The target is a HicA family toxin from a type II toxin-antitoxin system of Kineosporia.

Target sequence: MPEGPSSDAVAKVLRHHGFELVHQRGSHAKFRSSADPVRVVIVPMSRGHLKIGTFRSICRQAGLRPSDF

Starting nanobody sequence, numbered sequentially along the chain: EVQLVESGGGLVQPGGSLRLSCAASGRTSSISSMAWFRQAPGQEREFVAGIYVRIGSTLYADSVRGRFTNSRDNSKNTLYLQMNSLRAEDTAVYYCAAITPSGGYDIRDPSSFGYWGQGTLVTVSS

Here is the predicted structure of the unmutated complex.
């Protein structure tokens, strides 16, 4: 069963797709798309790989496919 | 390698419309963003409109918002710029540009773009 990518890798890819880190509170980072339509993605920031379910949720929030990562 | 070819420029009267196309070829699956820039004689390239290809989010320069529409046909790897209510100040050479992962993050900044077309001239004159 494949693991998800690291939270740092997810953040880097989000930036290439028009998302910016707008707020971080504790272990959670909020990314917002800077263009219309506005999307919001919450990423749990950790040192390890994201659980696959969490990664799939991030993809849905961002409107990206797992293969974009 | 990505190649970009613009088309659709021409002469139009004020208040008229034109539709520009930018066909992308080569390693197009790596394109994350595309944009239109324009350059009038003696001026620097100016951001016009951009799109984040995967999510379809668009943004526009304030001077064109409400008049120009940026869109992309992912199946043809073609970026379009519908220009309505054209004005004399819209006269410029229009360039298509693309960002891949090795490029920058700011789609309003020409330095973020590694790939450029040769341009298509739009002249708005009565």
């Amino acid at each position: 069963m494949p693991e998800g990518p690291s939270s740092d890798a997810v953040a880097k890819v989000l930036r290439h797709h028009g998302f910016e880190l707008v707020h971080q509170r504790g272990s959670h980072a909020k990314f917002r798309s800077s263009a219309d339509p506005v999307r919001v993605v919450i990423v749990p920031m950790s040192r390890g790989h994201l659980k696959i379910g969490t990664f799939r949720s991030i993809c849905r929030q961002a409107g990206l496919r797992p293969s974009d990562f | 390698e990505v190649q970009l070819v613009e088309s659709g420029g021409g002469l139009v009267q004020p208040g008229g419309s034109l539709r520009l196309s930018c066909a992308a070829s080569g390693r197009t699956s790596s394109i994350s963003s595309m944009a239109w820039f324009r350059q009038a004689p003696g001026q620097e390239r100016e951001f016009v409109a951009g799109i984040y290809v995967r999510i379809g989010s668009t943004l526009y320069a304030d001077s064109v918002r409400g008049r120009f529409t940026n869109s992309r046909d992912n199946s043809k790897n073609t970026l379009y710029l519908q220009m309505n209510s054209l004005r004399a100040e819209d006269t410029a050479v229009y360039y298509c540009a693309a960002i891949t992962p090795s490029g920058g993050y700011d789609i309003r900044d020409p330095s973020s773009f590694g790939y450029w077309g040769q341009g298509t001239l739009v002249t708005v004159s009565s």

Every structure discussed here is a computed model, and every verdict on binding is read from the score of that modelled interface; nothing has been measured.

### Candidate 1: T100Y

The mutation T100Y, in CDR3, is predicted to bind more weakly than the parent sequence, by a plain margin. In the parent, T100 sits at the edge of the interface, where its small, polar side chain makes only marginal contact with the target's H16. The model does not place Y100 with confidence, so no new contact can be credited to the ring. Since T100 contributes so little to begin with, the contacts do not explain the drop. T100 stays.

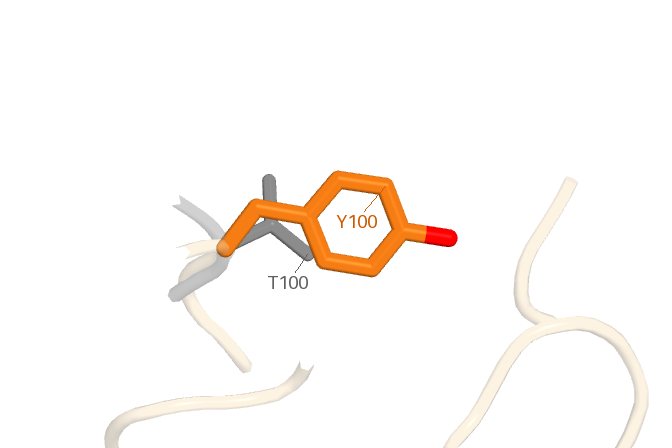
T100Y in CDR3, with the old side chain in gray and the new one in orange, laid onto the earlier design's pose; no target residue is close enough to be drawn. In every panel, a dashed line is a polar contact in that particular model; a bond that most other predictions lack is treated as absent in the text.

### Candidate 2: S57A

S57A, in CDR2, is predicted to be tolerated: the candidate scores about the same as the parent sequence. S57 packs against the target's A35, and its side chain hydrogen-bonds to the backbone of the target's P37. Alanine has no hydroxyl, so that hydrogen bond disappears, while the contact with A35 remains. The likely reading is that the hydrogen bond adds little to predicted affinity here. With no gain to show, the mutation is not carried forward, and the parent keeps S57.

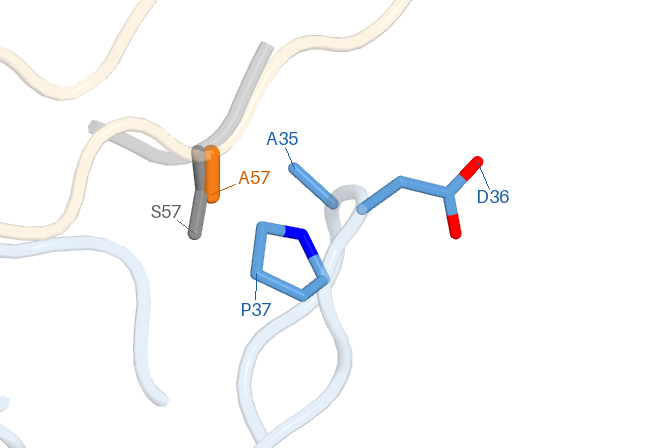
S57A in CDR2, with the target's A35, D36 and P37.

### Candidate 3: R54Y

With R54Y, another CDR2 mutation, predicted affinity falls by a large margin. R54 is one of the busiest residues in the parent interface. It packs on the target's H17, L64 and D68 and forms a salt bridge with D68, although it also lies close to the target's R65, a like charge. Tyrosine is large enough to fill space but carries no positive charge, and the model finds no position for it that can be trusted. Loss of the charge pairing with D68 probably accounts for at least part of the damage. R54 is retained.

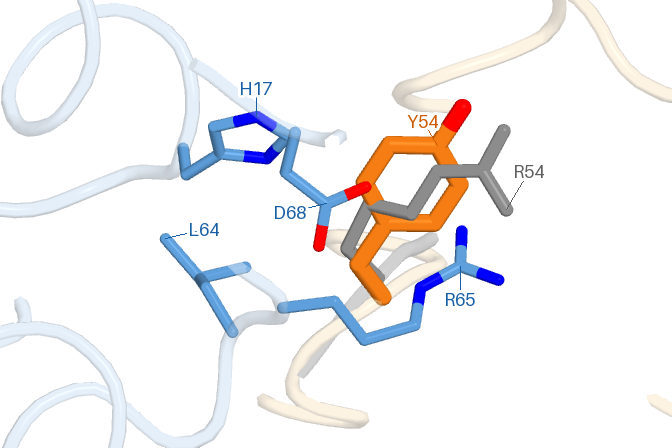
R54Y in CDR2, with the target's H17, L64, R65 and D68.

### Candidate 4: I55L

I55L, next door in CDR2, outperforms the parent sequence in silico by a plain margin. I55 packs on two apolar residues of the target's loops, F19 and L64. L55 keeps both and adds a contact with the target's G63. Isoleucine and leucine are equally greasy and equal in size, differing only in where the side chain branches, so the gain may come from a slightly better fit in the same apolar patch. There is a cost elsewhere: the backbone-to-backbone hydrogen bond between the binder's T58 and the target's D36 is no longer seen. I55L is carried forward, and the parent sequence now has L55.

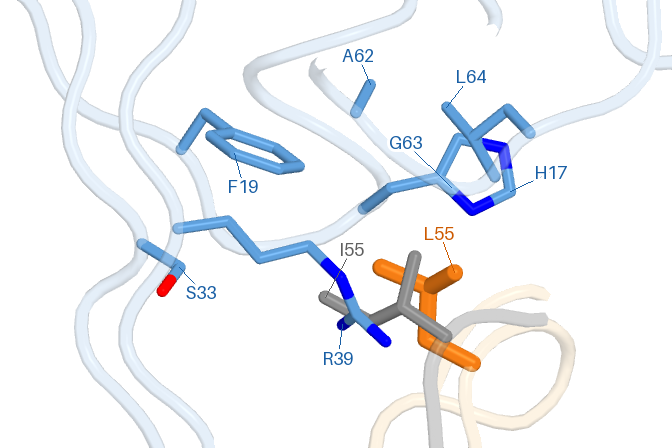
I55L in CDR2, with the target's H17, F19, S33, R39, A62, G63 and L64.

### Candidate 5: Y52Q

Y52Q is predicted to be strongly damaging. Y52, in CDR2, lays its side chain against the target's H17, G18 and A35, linking the end of a helix to nearby loops. Glutamine is polar and has no aromatic ring, and its placement in the model is too uncertain to say which contacts survive. The simplest inference is that this spot needs the broad, flat surface of the ring. The parent sequence keeps Y52.

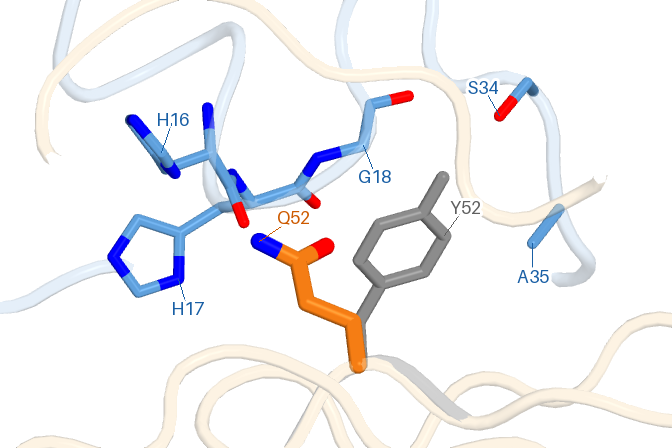
Y52Q in CDR2, laid onto the earlier design's pose, with the target's H16, H17, G18, S34 and A35.

### Candidate 6: R54S

R54S is inferior to the parent sequence by the score, plainly so, though the fall is smaller than the one seen with R54Y. In the current parent, R54 packs on the target's H17, L64, R65 and D68 and holds its salt bridge with D68. Serine is short and uncharged, so it cannot replace that ionic pairing, and the model gives it no dependable position. Both replacements remove the positive charge, and both are predicted to weaken binding; why tyrosine fares worse than serine is not clear from the contacts. R54 remains in place.

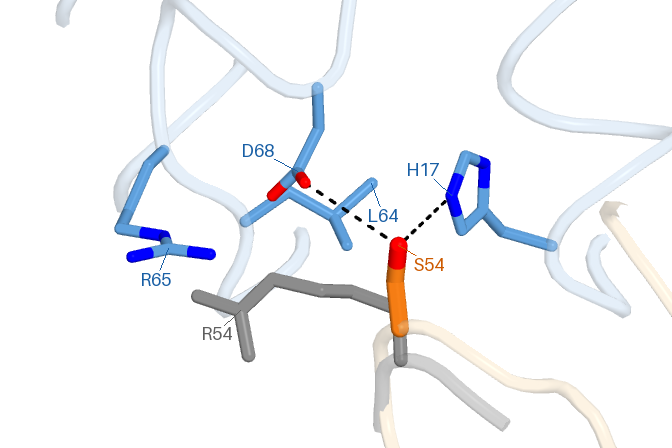
R54S in CDR2, with the target's H17, L64, R65 and D68.

### Candidate 7: Y105R

The CDR3 mutation Y105R underperforms badly in silico. Y105 packs on R15 and H16, two residues on a helix of the target. Arginine gives up the aromatic ring and brings a positive charge towards a surface that already has one in R15. That clash of like charges, together with the missing ring, plausibly explains the large predicted loss, although R105 itself is not placed reliably. The parent sequence goes forward with Y105.

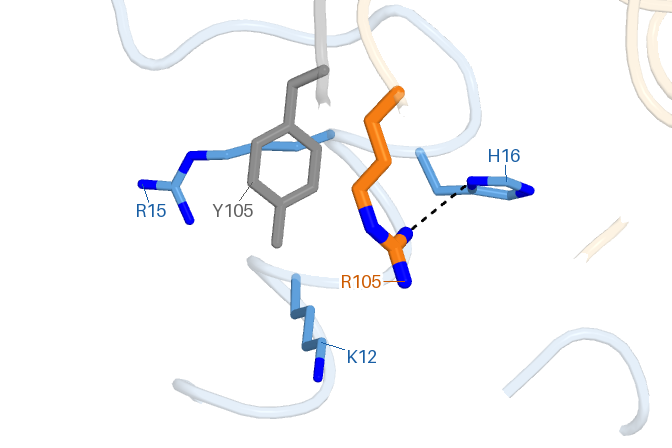
Y105R in CDR3, with the target's K12, R15 and H16.

### Candidate 8: Y52S/R54D

Two CDR2 mutations arrive together here, Y52S and R54D, and the pair is predicted to bind far more weakly than the parent sequence. Y52 supplies packing on the target's H17, G18 and A35; R54 packs on H17, L64, R65 and D68 and pairs ionically with D68. Serine offers almost no surface in place of the ring, while aspartate reverses the charge, so an attraction to D68 would become a repulsion. Neither new side chain has a trustworthy position, and the two effects cannot be separated in this candidate. Both original residues are kept.

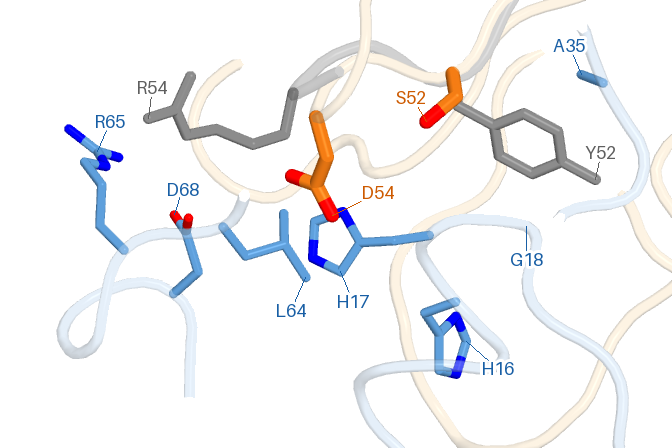
Y52S and R54D in CDR2, laid onto the earlier design's pose, with the target's H16, H17, G18, A35, L64, R65 and D68.

### Candidate 9: S33N/P101N

This candidate joins S33N in CDR1 to P101N in CDR3, and predicted affinity falls plainly. The binder's S33 makes only slight contact with the target's H16, whereas P101 uses its backbone to hydrogen-bond to that same histidine. Neither asparagine is modelled with confidence. Because an asparagine also has a backbone, the chemistry alone does not say that the P101 hydrogen bond must be lost, and the contacts leave the result unexplained. Nor can the blame be assigned to one mutation or the other. Neither is adopted.

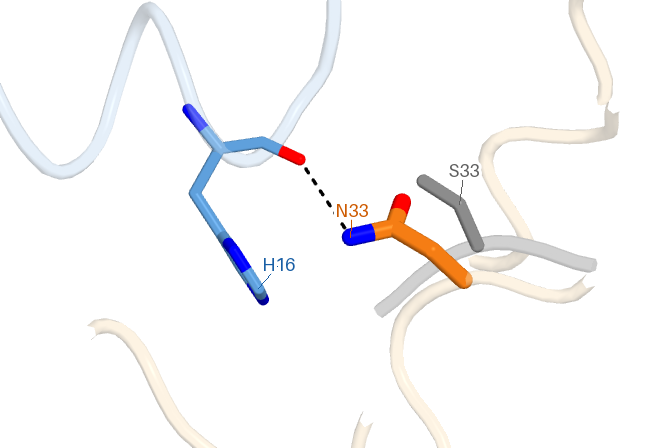
The S33N part of the candidate, in CDR1, with the target's H16.

### Candidate 10: S32L

S32L, in CDR1, is superior to the parent sequence by the score, with a plain improvement. S32 only grazes the target's H16; L32 packs on it properly. A larger, apolar side chain probably buries more surface against the histidine than a serine can. The gain comes despite two losses elsewhere: L59 no longer packs on the target's A35, and the backbone hydrogen bond from P101 to H16 is absent. S32L is carried forward, so the parent sequence now combines L32 with L55.

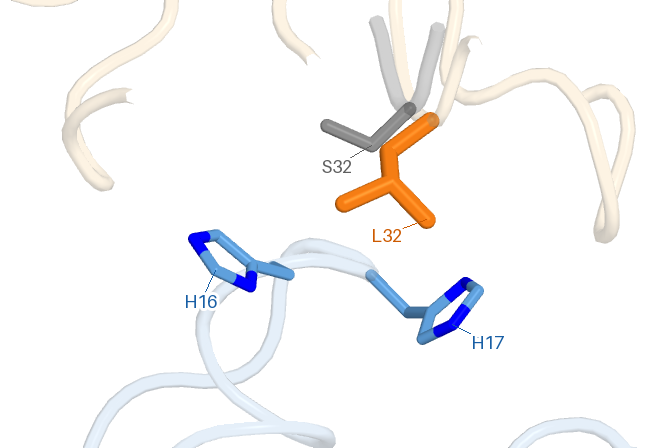
S32L in CDR1, with the target's H16 and H17.

### Candidate 11: L59H/Y105R

L59H in CDR2 and Y105R in CDR3 are tried together, and the combination is predicted to be severely damaging. L59 has only a faint contact with the target's A35 in this parent. H59 finds more to do, packing on the target's S34 and hydrogen-bonding to it. R105 still packs on the target's R15 and H16, as Y105 does, but now sets its positive charge close to that of R15. Y52 also shifts, gaining contact with H16 and losing A35. Y105R alone was heavily penalised in an earlier background, so it is a likely contributor, and the like charges offer a reason; the share owed to L59H remains unknown. The parent keeps L59 and Y105.

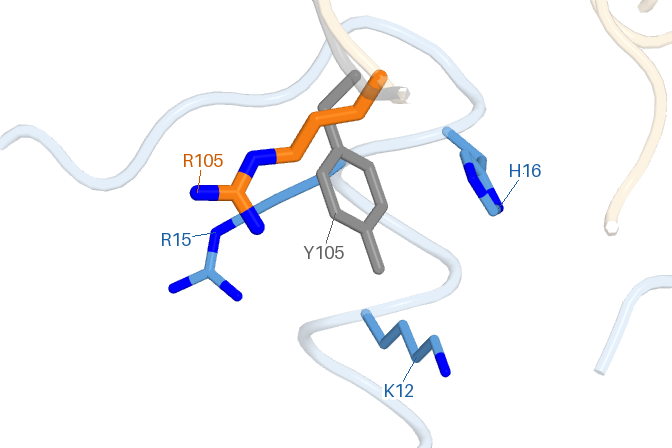
The Y105R part of the candidate, in CDR3, with the target's K12, R15 and H16.

### Candidate 12: S57A again

S57A returns in the newer background, and once more predicted affinity is essentially unchanged. This time the parent's S57 packs on the target's A35 without the hydrogen bond to P37, and A57 preserves that packing. The only other difference is that Y52 loses its contact with A35. Serine and alanine are close in size, which fits the even result. The mutation is not adopted, so S57 stays.

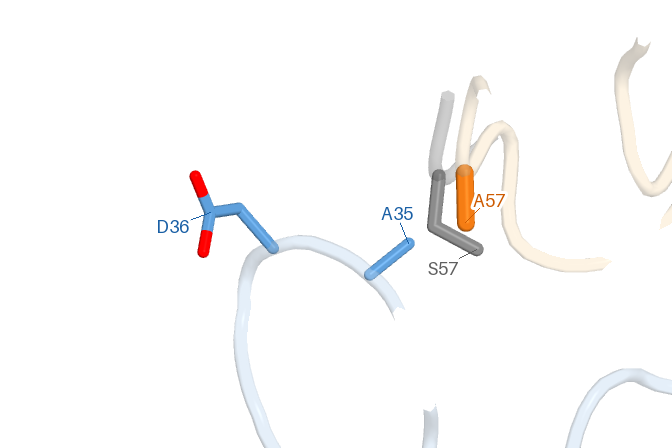
S57A in CDR2, with the target's A35 and D36.

### Candidate 13: L55F

L55F is predicted to bind more weakly than the parent sequence, by a plain margin. L55 packs on the target's F19, G63 and L64. F55 keeps G63 and L64 but exchanges F19 for R39, which lies on a strand. Phenylalanine is bulkier and more rigid than leucine, so it may not fit the same patch without giving up F19. More apolar surface does not guarantee a better score here. The parent retains L55.

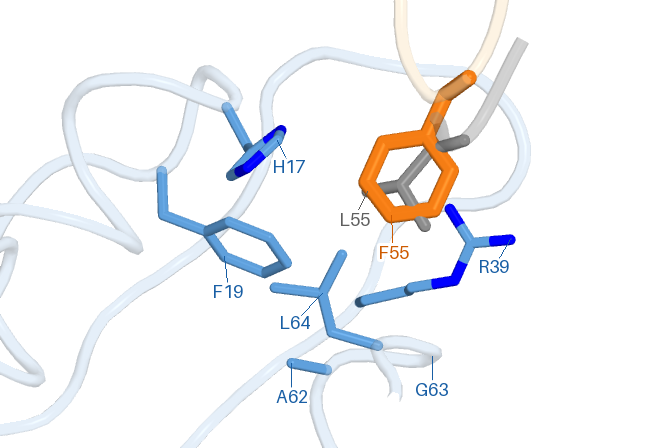
L55F in CDR2, with the target's H17, F19, R39, A62, G63 and L64.

### Candidate 14: R54P/Y105Q

With R54P in CDR2 and Y105Q in CDR3, the candidate falls far below the parent sequence in predicted affinity. R54 packs on the target's H17, L64 and D68 and forms the salt bridge with D68; Y105 packs on R15 and H16. Proline has no charge to offer D68, and glutamine has no ring to lay against the helix. The model settles neither residue confidently. Each change removes a feature whose loss also accompanied a lower score in earlier candidates, but their separate costs cannot be read from this one. R54 and Y105 are both kept.

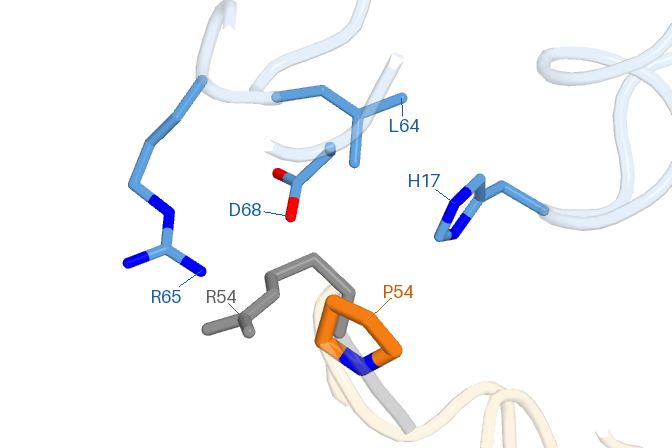
The R54P part of the candidate, in CDR2, with the target's H17, L64, R65 and D68.

### Candidate 15: L32M/G104Y

L32M in CDR1 and G104Y in CDR3, made together, are predicted to be very damaging. L32 packs on the target's H16, and G104 lies near the same residue with minimal contact. Methionine is apolar like leucine, so polarity gives no reason for so large a fall. Tyrosine is far bulkier than glycine and might crowd the region around H16, but that is only a possibility, because neither new side chain has a reliable position. The parent sequence is unchanged.

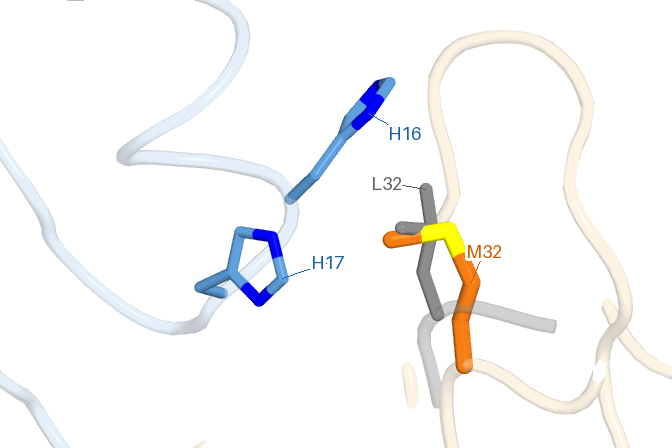
The L32M part of the candidate, in CDR1, with the target's H16 and H17.

### Candidate 16: S57I

S57I is predicted to be tolerated, with a score about level with that of the parent sequence. S57 packs on the target's A35, and so does the larger, apolar I57. Y52 moves its contact from A35 to H16. The extra bulk evidently brings no predicted benefit, perhaps because A35 is itself small and offers little more surface to cover. S57 is kept.

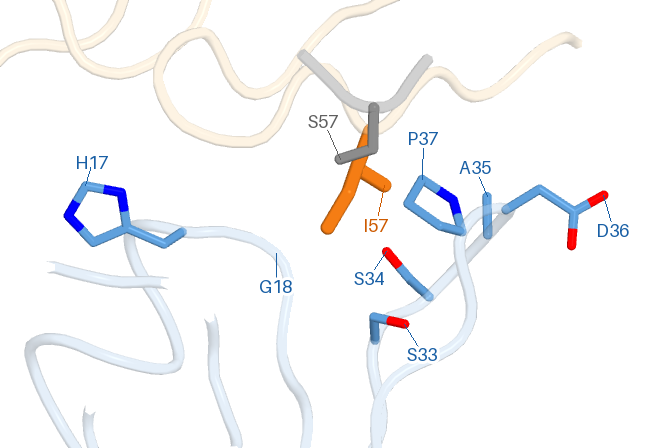
S57I in CDR2, with the target's H17, G18, S33, S34, A35, D36 and P37.

### Candidate 17: L32I/L55D

L32I in CDR1 is paired with L55D in CDR2, and the candidate is predicted to bind far more weakly. L32 packs on the target's H16, and L55 on F19, G63 and L64. Isoleucine is a mild change, while aspartate swaps an apolar side chain for a short, charged one that is poorly suited to touching F19 and L64. That makes L55D the more suspect of the two, but no candidate tests either alone, and the model places neither residue securely. L32 and L55 both stay.

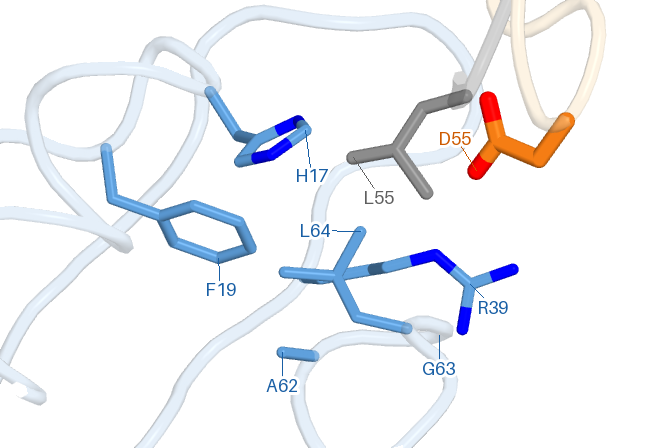
The L55D part of the candidate, in CDR2, with the target's H17, F19, R39, A62, G63 and L64.

### Candidate 18: L55R/S57A

L55R and S57A, both in CDR2, together are predicted to be advantageous, plainly outperforming the parent sequence. L55 packs on the target's F19, G63 and L64. R55 keeps F19 and L64, and its side chain also hydrogen-bonds to the target's S33 and to the backbone of H17. Arginine is long enough to pair apolar contact with polar bonds, which may outweigh its closeness to R39, a like charge. A57 still packs on A35, as S57 does. Elsewhere, L59 regains its contact with A35, and R54 loses its contact with L64. S57A alone made no difference in this same background, so the gain probably depends on R55, though L55R is never tested without S57A. Both mutations are carried forward.

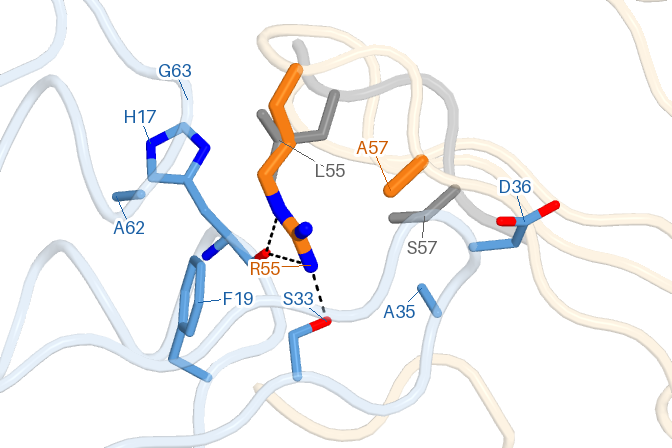
L55R and S57A in CDR2, with the target's H17, F19, S33, A35, D36, A62 and G63.

### The best design

The best design overall is this last candidate, which differs from the starting nanobody by S32L/I55R/S57A. It is predicted to bind far more tightly than the start, and its modelled interface carries moderate confidence.

Final nanobody sequence: EVQLVESGGGLVQPGGSLRLSCAASGRTSSILSMAWFRQAPGQEREFVAGIYVRRGATLYADSVRGRFTNSRDNSKNTLYLQMNSLRAEDTAVYYCAAITPSGGYDIRDPSSFGYWGQGTLVTVSS

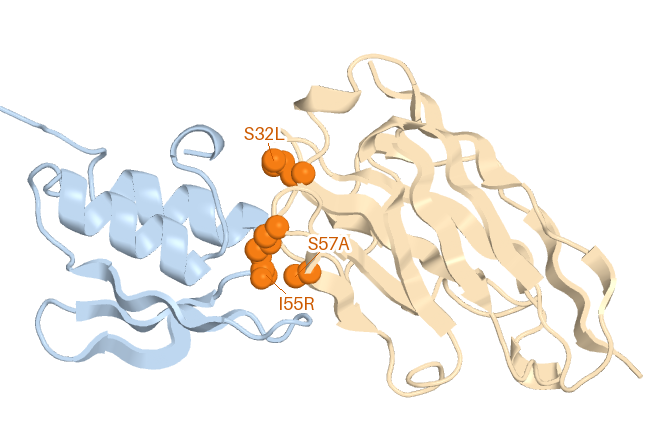
The whole final complex, with the target in pale blue, the binder in pale orange and the side chains that differ from the start as orange spheres.

### What this target wants from a binder

The predictions favor a positive charge at position 54, where R54 pairs with the target's D68. Tyrosine and serine each score worse there, and aspartate and proline appear only in poorly scoring pairs. They also favor aromatic side chains at two positions: Y52, against H17, G18 and A35, and Y105, against R15 and H16. At 105, a second positive charge facing R15 is best avoided.

Position 55 rewards a side chain that reaches F19 and L64 without too much bulk. Leucine improves on isoleucine, and phenylalanine falls behind leucine. Arginine looks better still, provided the gain seen alongside S57A is indeed its own; aspartate looks unsuitable, though it was tried only together with L32I.

At position 32, leucine against H16 is preferred to serine, while methionine and isoleucine remain unresolved because each came with another mutation. Position 57 is permissive: serine, alanine and isoleucine score alike, so it is a poor place to seek affinity but a safe one to vary. At the CDR3 edge, the predictions advise against tyrosine at 100, even though the contacts do not show why.